Engineer: The target is a DUF177 domain-containing protein from Saprospira. Its site combines a partly hydrophobic helix, an acidic stretch of strand and several loops.

Target sequence: MKHLRAYAINFLSLADGQHQFDYELNEKFLSAFEDAPLDQAQVVVKLQMLKKQQFMQLDFQLSGHVPAQCDLCGQDFDLPIALDEQMIVKFVHELPELPEPELIYLQHGASQLDLANTLYELLVLAIPIRKVHPDEGCPAEILDLLDQYSQLPEEEEEEETPSSSVWDALKDLDLE

Starting minibinder, 79 residues: VSEEEERELLREAARLATEEAREEGMSDEEMERSPGFRLAVEWIERYVLYLIKKGRNVREYLRDPIKREALRRRIRDYL

Structure prediction before any mutation:
Amino acid sequence: MKHLRAYAINFLSLADGQHQFDYELNEKFLSAFEDAPLDQAQVVVKLQMLKKQQFMQLDFQLSGHVPAQCDLCGQDFDLPIALDEQMIVKFVHELPELPEPELIYLQHGASQLDLANTLYELLVLAIPIRKVHPDEGCPAEILDLLDQYSQLPEEEEEEETPSSSVWDALKDLDLE
Amino acid sequence: VSEEEERELLREAARLATEEAREEGMSDEEMERSPGFRLAVEWIERYVLYLIKKGRNVREYLRDPIKREALRRRIRDYL
Repeated sequence: MKHLRAYAINFLSLADGQHQFDYELNEKFLSAFEDAPLDQAQVVVKLQMLKKQQFMQLDFQLSGHVPAQCDLCGQDFDLPIALDEQMIVKFVHELPELPEPELIYLQHGASQLDLANTLYELLVLAIPIRKVHPDEGCPAEILDLLDQYSQLPEEEEEEETPSSSVWDALKDLDLE
Repeated sequence: VSEEEERELLREAARLATEEAREEGMSDEEMERSPGFRLAVEWIERYVLYLIKKGRNVREYLRDPIKREALRRRIRDYL
């Protein structure tokens, strides 16, 4: 709980205009979120805040890596992630029961903008659905094995494409 | 995204909220009476529409283990 205070901004002391904040999303940050599907990350956040009297505009830039298992070869690797996202902080009289996803709501009179939950959700959003080594970076031994299986002649119930077991592992990559 | 595909994605999202409520021990009767469950369903439907607006592959999003668990966590907050 105390380690999440670094992710809050005391904005009343800030002049109107542009402000910049840097954050790191790592194992310590993630440890604050129970039942998180992710327990490690090496992600840097650069936040540009435009502070105005009636609202604040937040431009987030996330970049870094999360550990993943490659969907092609099965090896552990550092999956690159990046996200640019804009959000608006809106001051309201009463907090809504159903917030809009791109808005952050503060009651009038608030002095602190707590970004911990926002940053967690942006990190989740930034993780690619397909988790594969970039630029054919899978181990050559594994790529050679996959090629051998795709080239084996099977004349019984094979489709014209590679074997169904290999192809089944790749199907989710096709549907984008 | 067609209107028909949008409706299908919203139904899949509502099923996720229902599944989570059942895992939390709610009966169908409890779900019908629960303001929290109603809000959870409305929240995830709004979030799906947001993902569609941003051009995300929502079908794969709802089925990805990491994304799905994060959605379940948010659903639990309403329950």

Analyst: The structures and the direction of each binding change are computed, with no measurement to confirm them. Each candidate is built on the running best and compared with it.

Engineer: Is K53R/I66F deleterious to binding?

Analyst: Yes, it is predicted to be deleterious, so the starting design stays. In binder helix 5, Phe66 adds contacts with target Leu38 and Val124, but in helix 3, Arg53 loses the salt bridge to target Glu102. Either swap could be responsible.

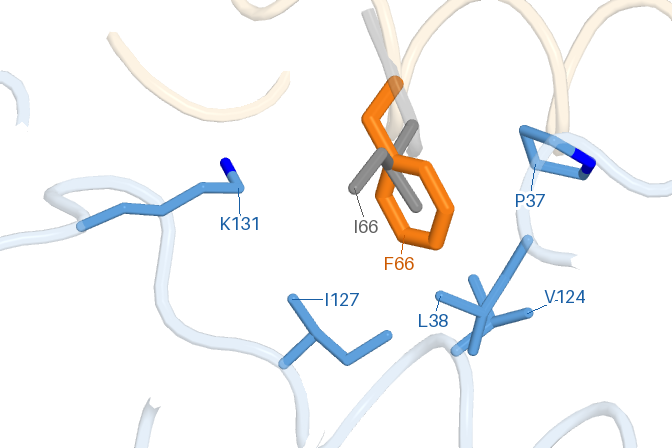
I66F beside target Pro37, Leu38, Val124 and Ile127, with the old side chain gray, the new orange and target residues blue. Throughout, dashed lines are the polar contacts of just the one model drawn; the text goes by what most predictions agree on, which may be fewer bonds.

Engineer: Is E45S/I66F expected to increase affinity?

Analyst: No, a large decrease is expected. Binder position 45 has no steady target contact either way. Phe66 again reaches further, but binder Arg46 loses packing against target Glu100 and Pro101, and binder Tyr61 leaves target Leu125.

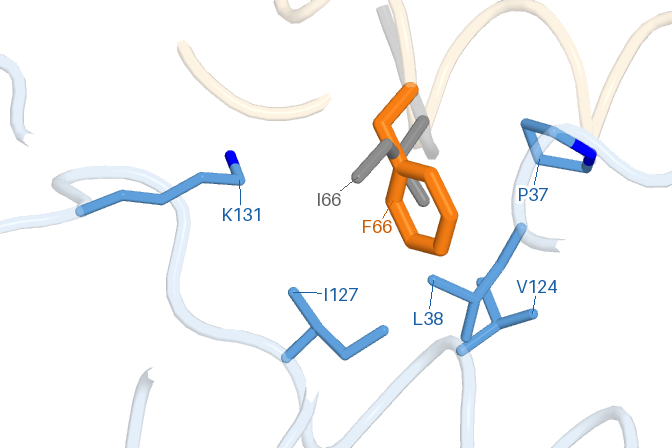
I66F near target Pro37, Leu38, Val124 and Ile127.

Engineer: Would R56F/E69I tighten or loosen the grip?

Analyst: Tighten it, by prediction, making this the running best. In a binder loop, Phe56 gives up a backbone hydrogen bond but still rests against target Leu125, while Ile69 keeps the contact with target Pro37. Nonpolar side chains plausibly suit these nonpolar partners better than charged ones.

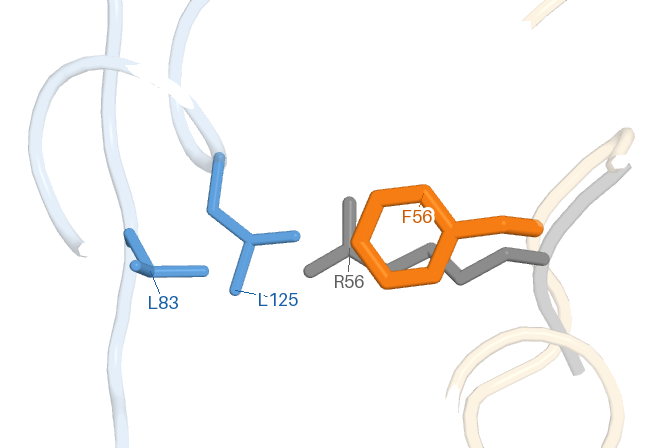
R56F beside target Leu83 and Leu125.

Engineer: Does K54Q/E60I harm binding?

Analyst: Yes, severe harm is predicted, and no reliable binding arrangement emerges. Binder Lys54 pairs with target Glu85 in the running best, and Glu60 touches target Ile129. Losing the salt bridge may contribute.

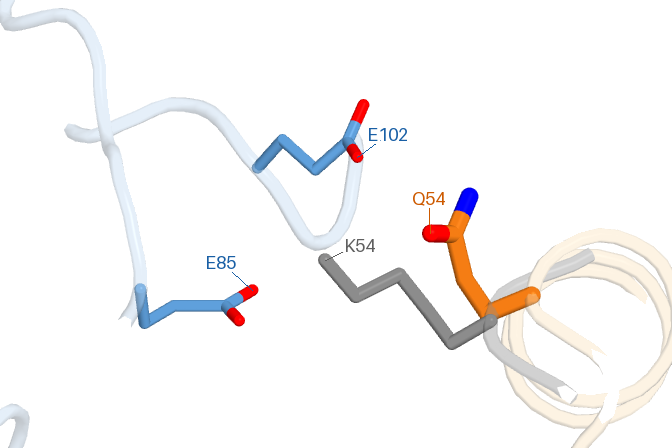
K54Q overlaid on the earlier pose, near target Glu85 and Glu102.

Engineer: Should L39R/Y47W raise affinity?

Analyst: No real change is expected, so neither swap is kept. These helix 3 positions still touch target Glu97 and Pro101 respectively, suggesting some tolerance for larger side chains.

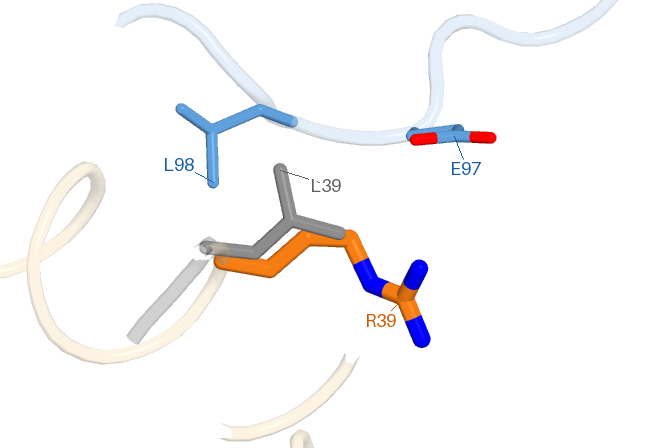
L39R beside target Glu97 and Leu98.

Engineer: Would E42Q/R76K strengthen or weaken the hold?

Analyst: Likely neither, the prediction says, and the running best stands. Gln42 settles against target Leu98, which glutamate only grazes, while Lys76 loses the salt bridge to target Asp35. The effects may cancel, or both be small.

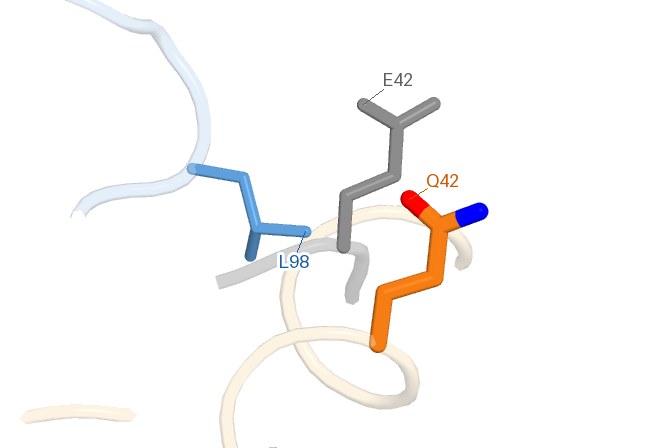
E42Q beside target Leu98.

Engineer: Is K67W/A70Y deleterious?

Analyst: Yes, predicted binding weakens. Both rings find contacts on the target helix, but binder Lys67's hydrogen bonds to the backbone of target Val124, Leu125 and Ile127 disappear. Extra packing apparently cannot replace an amine that satisfies carbonyls at a helix end.

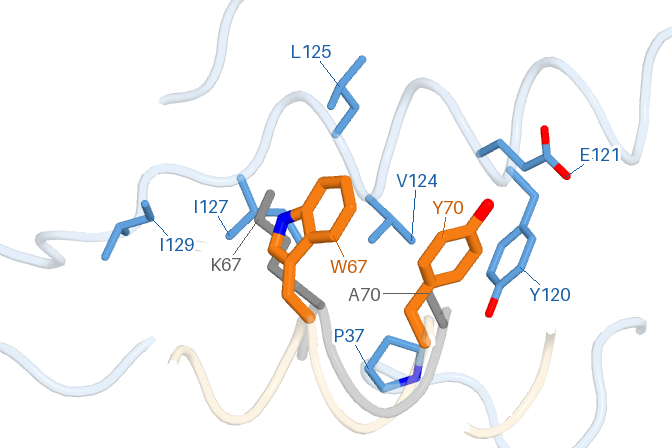
K67W/A70Y among target Tyr120, Glu121, Val124 and Leu125.

Engineer: Is R46E/E60R expected to improve affinity?

Analyst: No, a steep drop is expected, with no dependable placement. Binder Arg46 normally bonds to the backbone of target Leu98 and pairs with target Glu100. Glutamate might be repelled by that acidic loop, though the charge reversal at binder position 60 could also matter.

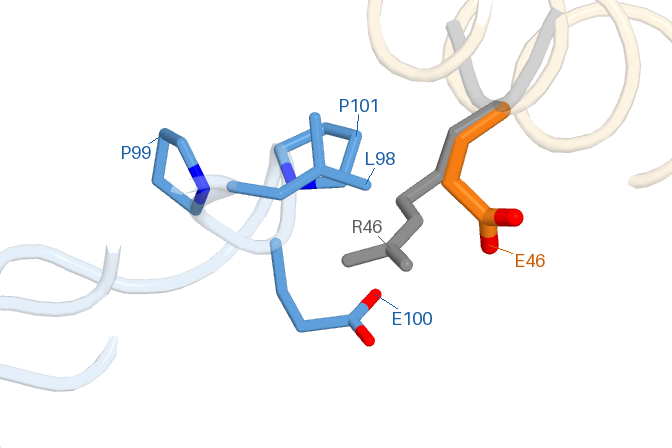
R46E overlaid on the earlier pose, near target Leu98, Glu100 and Pro101.

Engineer: Would W43Y/R76Y tighten or loosen the grip?

Analyst: Loosen it greatly, as modelled. Tyr43 keeps touching target Leu98 and adds Pro99, while Tyr76 loses the salt bridge to target Asp35. Since the Lys76 candidate tolerates that loss, the contacts don't explain so large a drop.

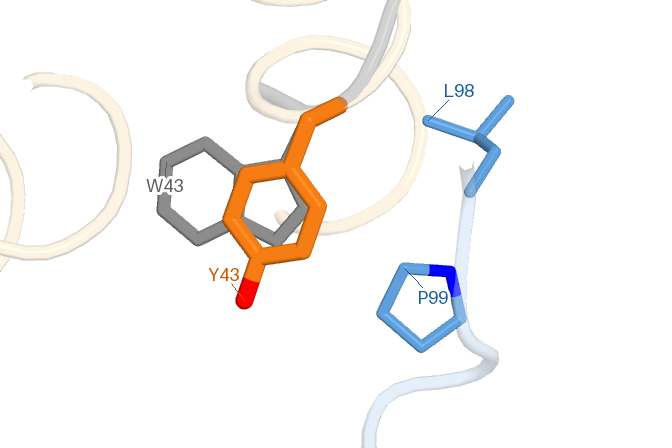
W43Y near target Leu98 and Pro99, with the old binder overlaid on the new pose.

Engineer: Does Y50L/K67R hurt binding?

Analyst: Yes, badly, in the prediction. Arg67 preserves the backbone hydrogen bonds, but Leu50 has no hydroxyl to bond with target Glu85, and binder Arg46 loses its bond to target Leu98. Those losses may matter, although neither swap is isolated.

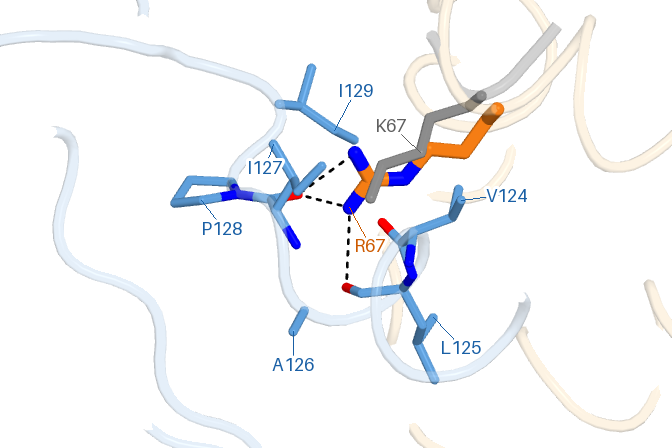
K67R beside target Val124, Leu125 and Ile127.

Engineer: Should E42F/R46H increase affinity?

Analyst: Yes, an increase is expected, and this becomes the running best. Phe42 lies against target Leu98 and Pro99. His46 keeps only target Pro101, giving up arginine's hydrogen bond and salt bridge. Covering the loop's nonpolar side chains may outweigh those polar links.

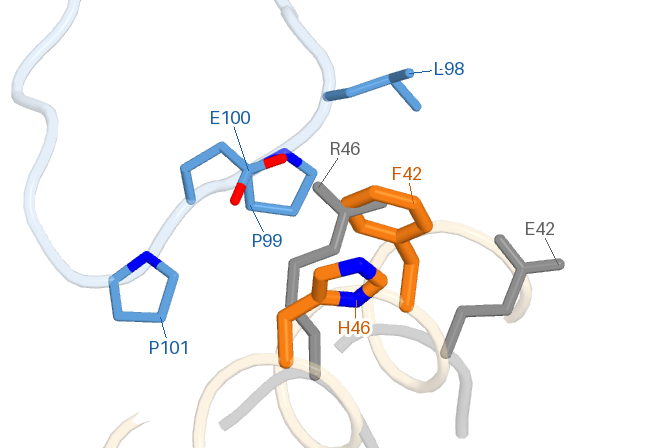
E42F/R46H along target Leu98, Pro99, Glu100 and Pro101.

Engineer: Would I66F/A70V strengthen or weaken the hold?

Analyst: Weaken it, by prediction. Phe66 additionally reaches target Val124 and Lys131, and Val70 target Glu121 and Leu125. However, binder helix 3 loses contacts with target Leu98, Pro101 and Glu102, so bulk on helix 5 may unsettle the fit elsewhere.

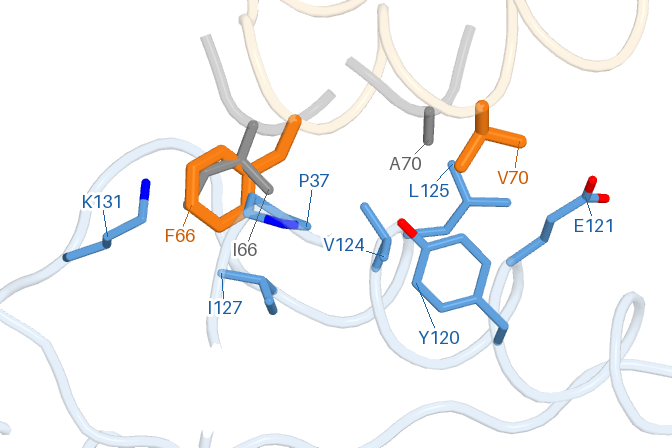
I66F/A70V among target Pro37, Glu121, Val124 and Ile127.

Engineer: Is F42M/R74S detrimental?

Analyst: Yes, computed binding falls. Met42 keeps target Leu98 but misses Pro99, and the short, neutral Ser74 cannot maintain the salt bridge to target Glu121. Either loss could explain it.

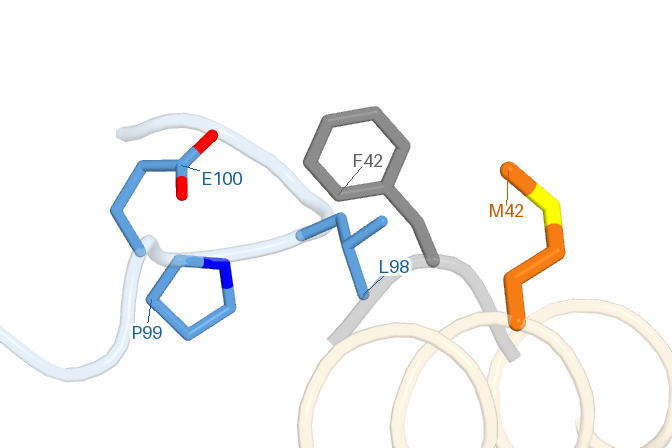
F42M beside target Leu98, Pro99 and Glu100.

Engineer: Is F56L/K67R expected to raise affinity?

Analyst: No, a large decrease is expected, and the binder's placement is uncertain. Both original side chains meet target Leu125. Arg67 now appears in two poor candidates, hinting that this spot prefers lysine's compact tip, though losing the Phe56 ring may contribute.

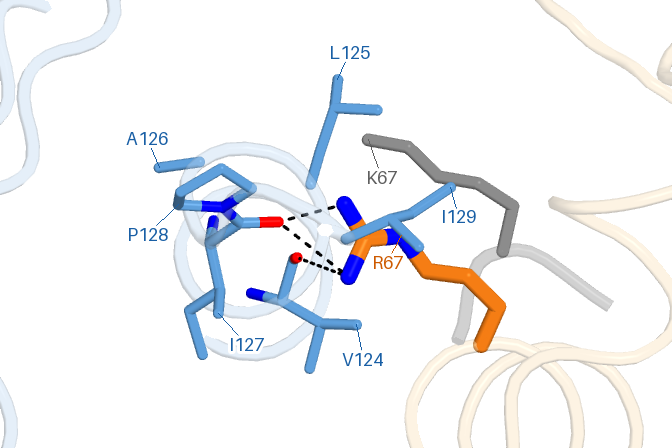
K67R near target Val124, Leu125 and Ile127.

Engineer: Would D64M/K67M tighten or loosen the grip?

Analyst: Loosen it sharply, according to the prediction, which finds no convincing complex. Methionine can reproduce neither binder Asp64's salt bridge to target Lys131 nor binder Lys67's hydrogen bonds.

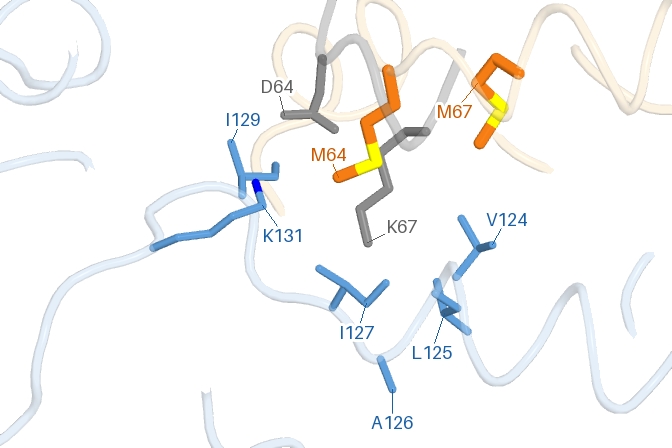
D64M/K67M overlaid on the earlier pose, near target Val124, Leu125, Ile127 and Lys131.

Engineer: Is L39E/I66E harmful to binding?

Analyst: Yes, it is predicted to be very harmful, leaving no trustworthy arrangement. In the running best, Leu39 contacts target Pro96, Leu98 and Pro99, and Ile66 contacts target Pro37 and Ile127. Burying charges against these nonpolar patches is probably costly.

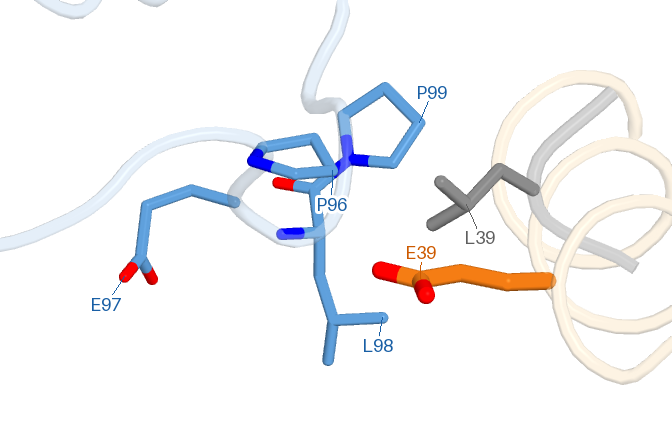
L39E overlaid on the earlier pose, near target Pro96, Glu97, Leu98 and Pro99.

Engineer: Should Y50K/R73W improve affinity?

Analyst: No, a large decrease is expected, and the binder sits differently. Position 50 trades target Glu85, Pro101 and Glu102 for Leu83 and Leu175. Trp73 loses arginine's packing against target Phe33 and Tyr120 and its hydrogen bond to target Asn117. The original residues may help orient the binder.

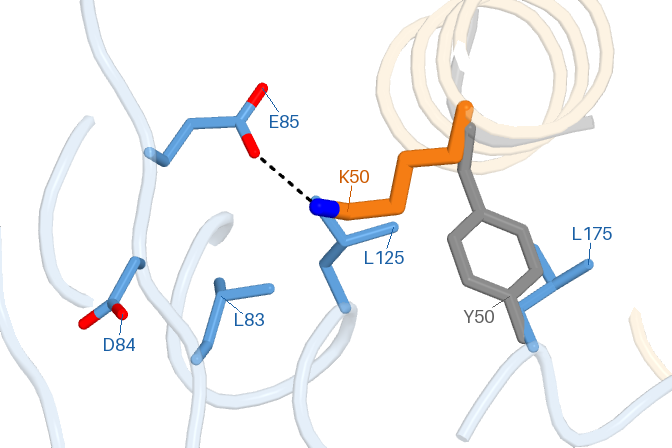
Y50K near target Leu83, Glu85 and Leu175, with the old binder overlaid on the new pose.

Engineer: Would W43M/R74H strengthen or weaken the hold?

Analyst: Weaken it greatly, as modelled, with no clear placement. The swaps remove a ring that rests on target Pro99 and an arginine paired with target Glu121. Histidine, shorter and mostly neutral, probably cannot sustain that pairing.

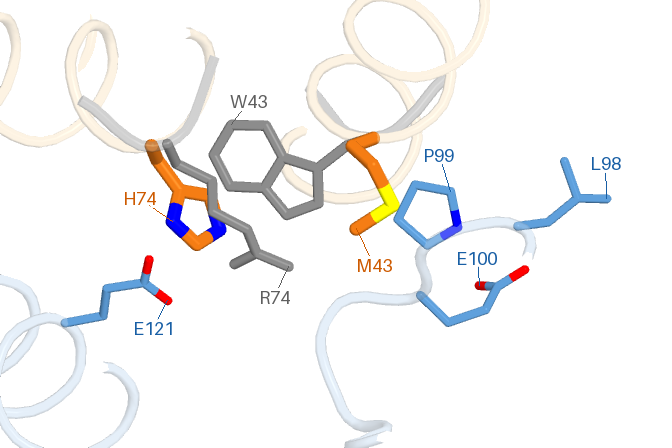
W43M/R74H overlaid on the earlier pose, near target Pro99 and Glu121.

Engineer: Which design is best overall?

Analyst: The one carrying E42F/R46H/R56F/E69I, predicted to bind far better than the start, with a confidently modelled interface.

Final sequence: VSEEEERELLREAARLATEEAREEGMSDEEMERSPGFRLAVFWIEHYVLYLIKKGFNVREYLRDPIKRIALRRRIRDYL

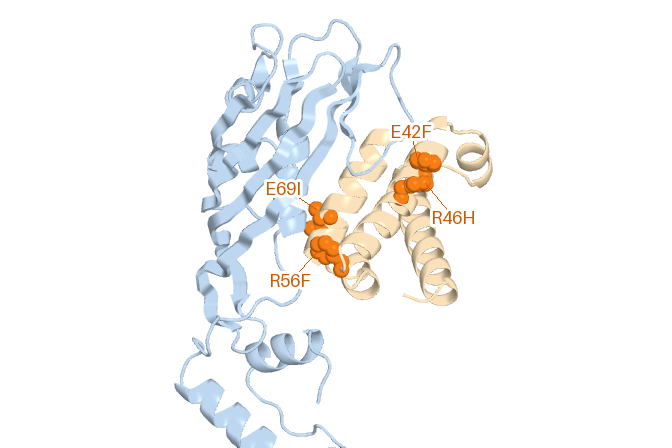
The whole final complex, with the target pale blue, the binder pale orange and side chains changed from the start as orange spheres.

Engineer: What does this target want from a binder?

Analyst: The predictions favor nonpolar packing framed by specific polar links. Binder Leu39, Phe42, Trp43, His46 and Tyr47 cover the leucine and prolines of the target loop from Pro96 to Pro101. Binder Phe56 covers target Leu125, and isoleucines at binder positions 66 and 69 meet target Pro37.

They also favor binder Lys67 bonding to the backbone where the target helix ends, binder Tyr50 and Lys54 engaging target Glu85, and binder Asp64, Arg73 and Arg74 meeting target Lys131, Asn117 and Glu121 respectively.

They disfavor acids at binder positions 39, 46 and 66, extra bulk at 66 and 70, and replacing Tyr50, Lys67 or Arg74. Because the swaps come in pairs, each single-position preference remains an inference.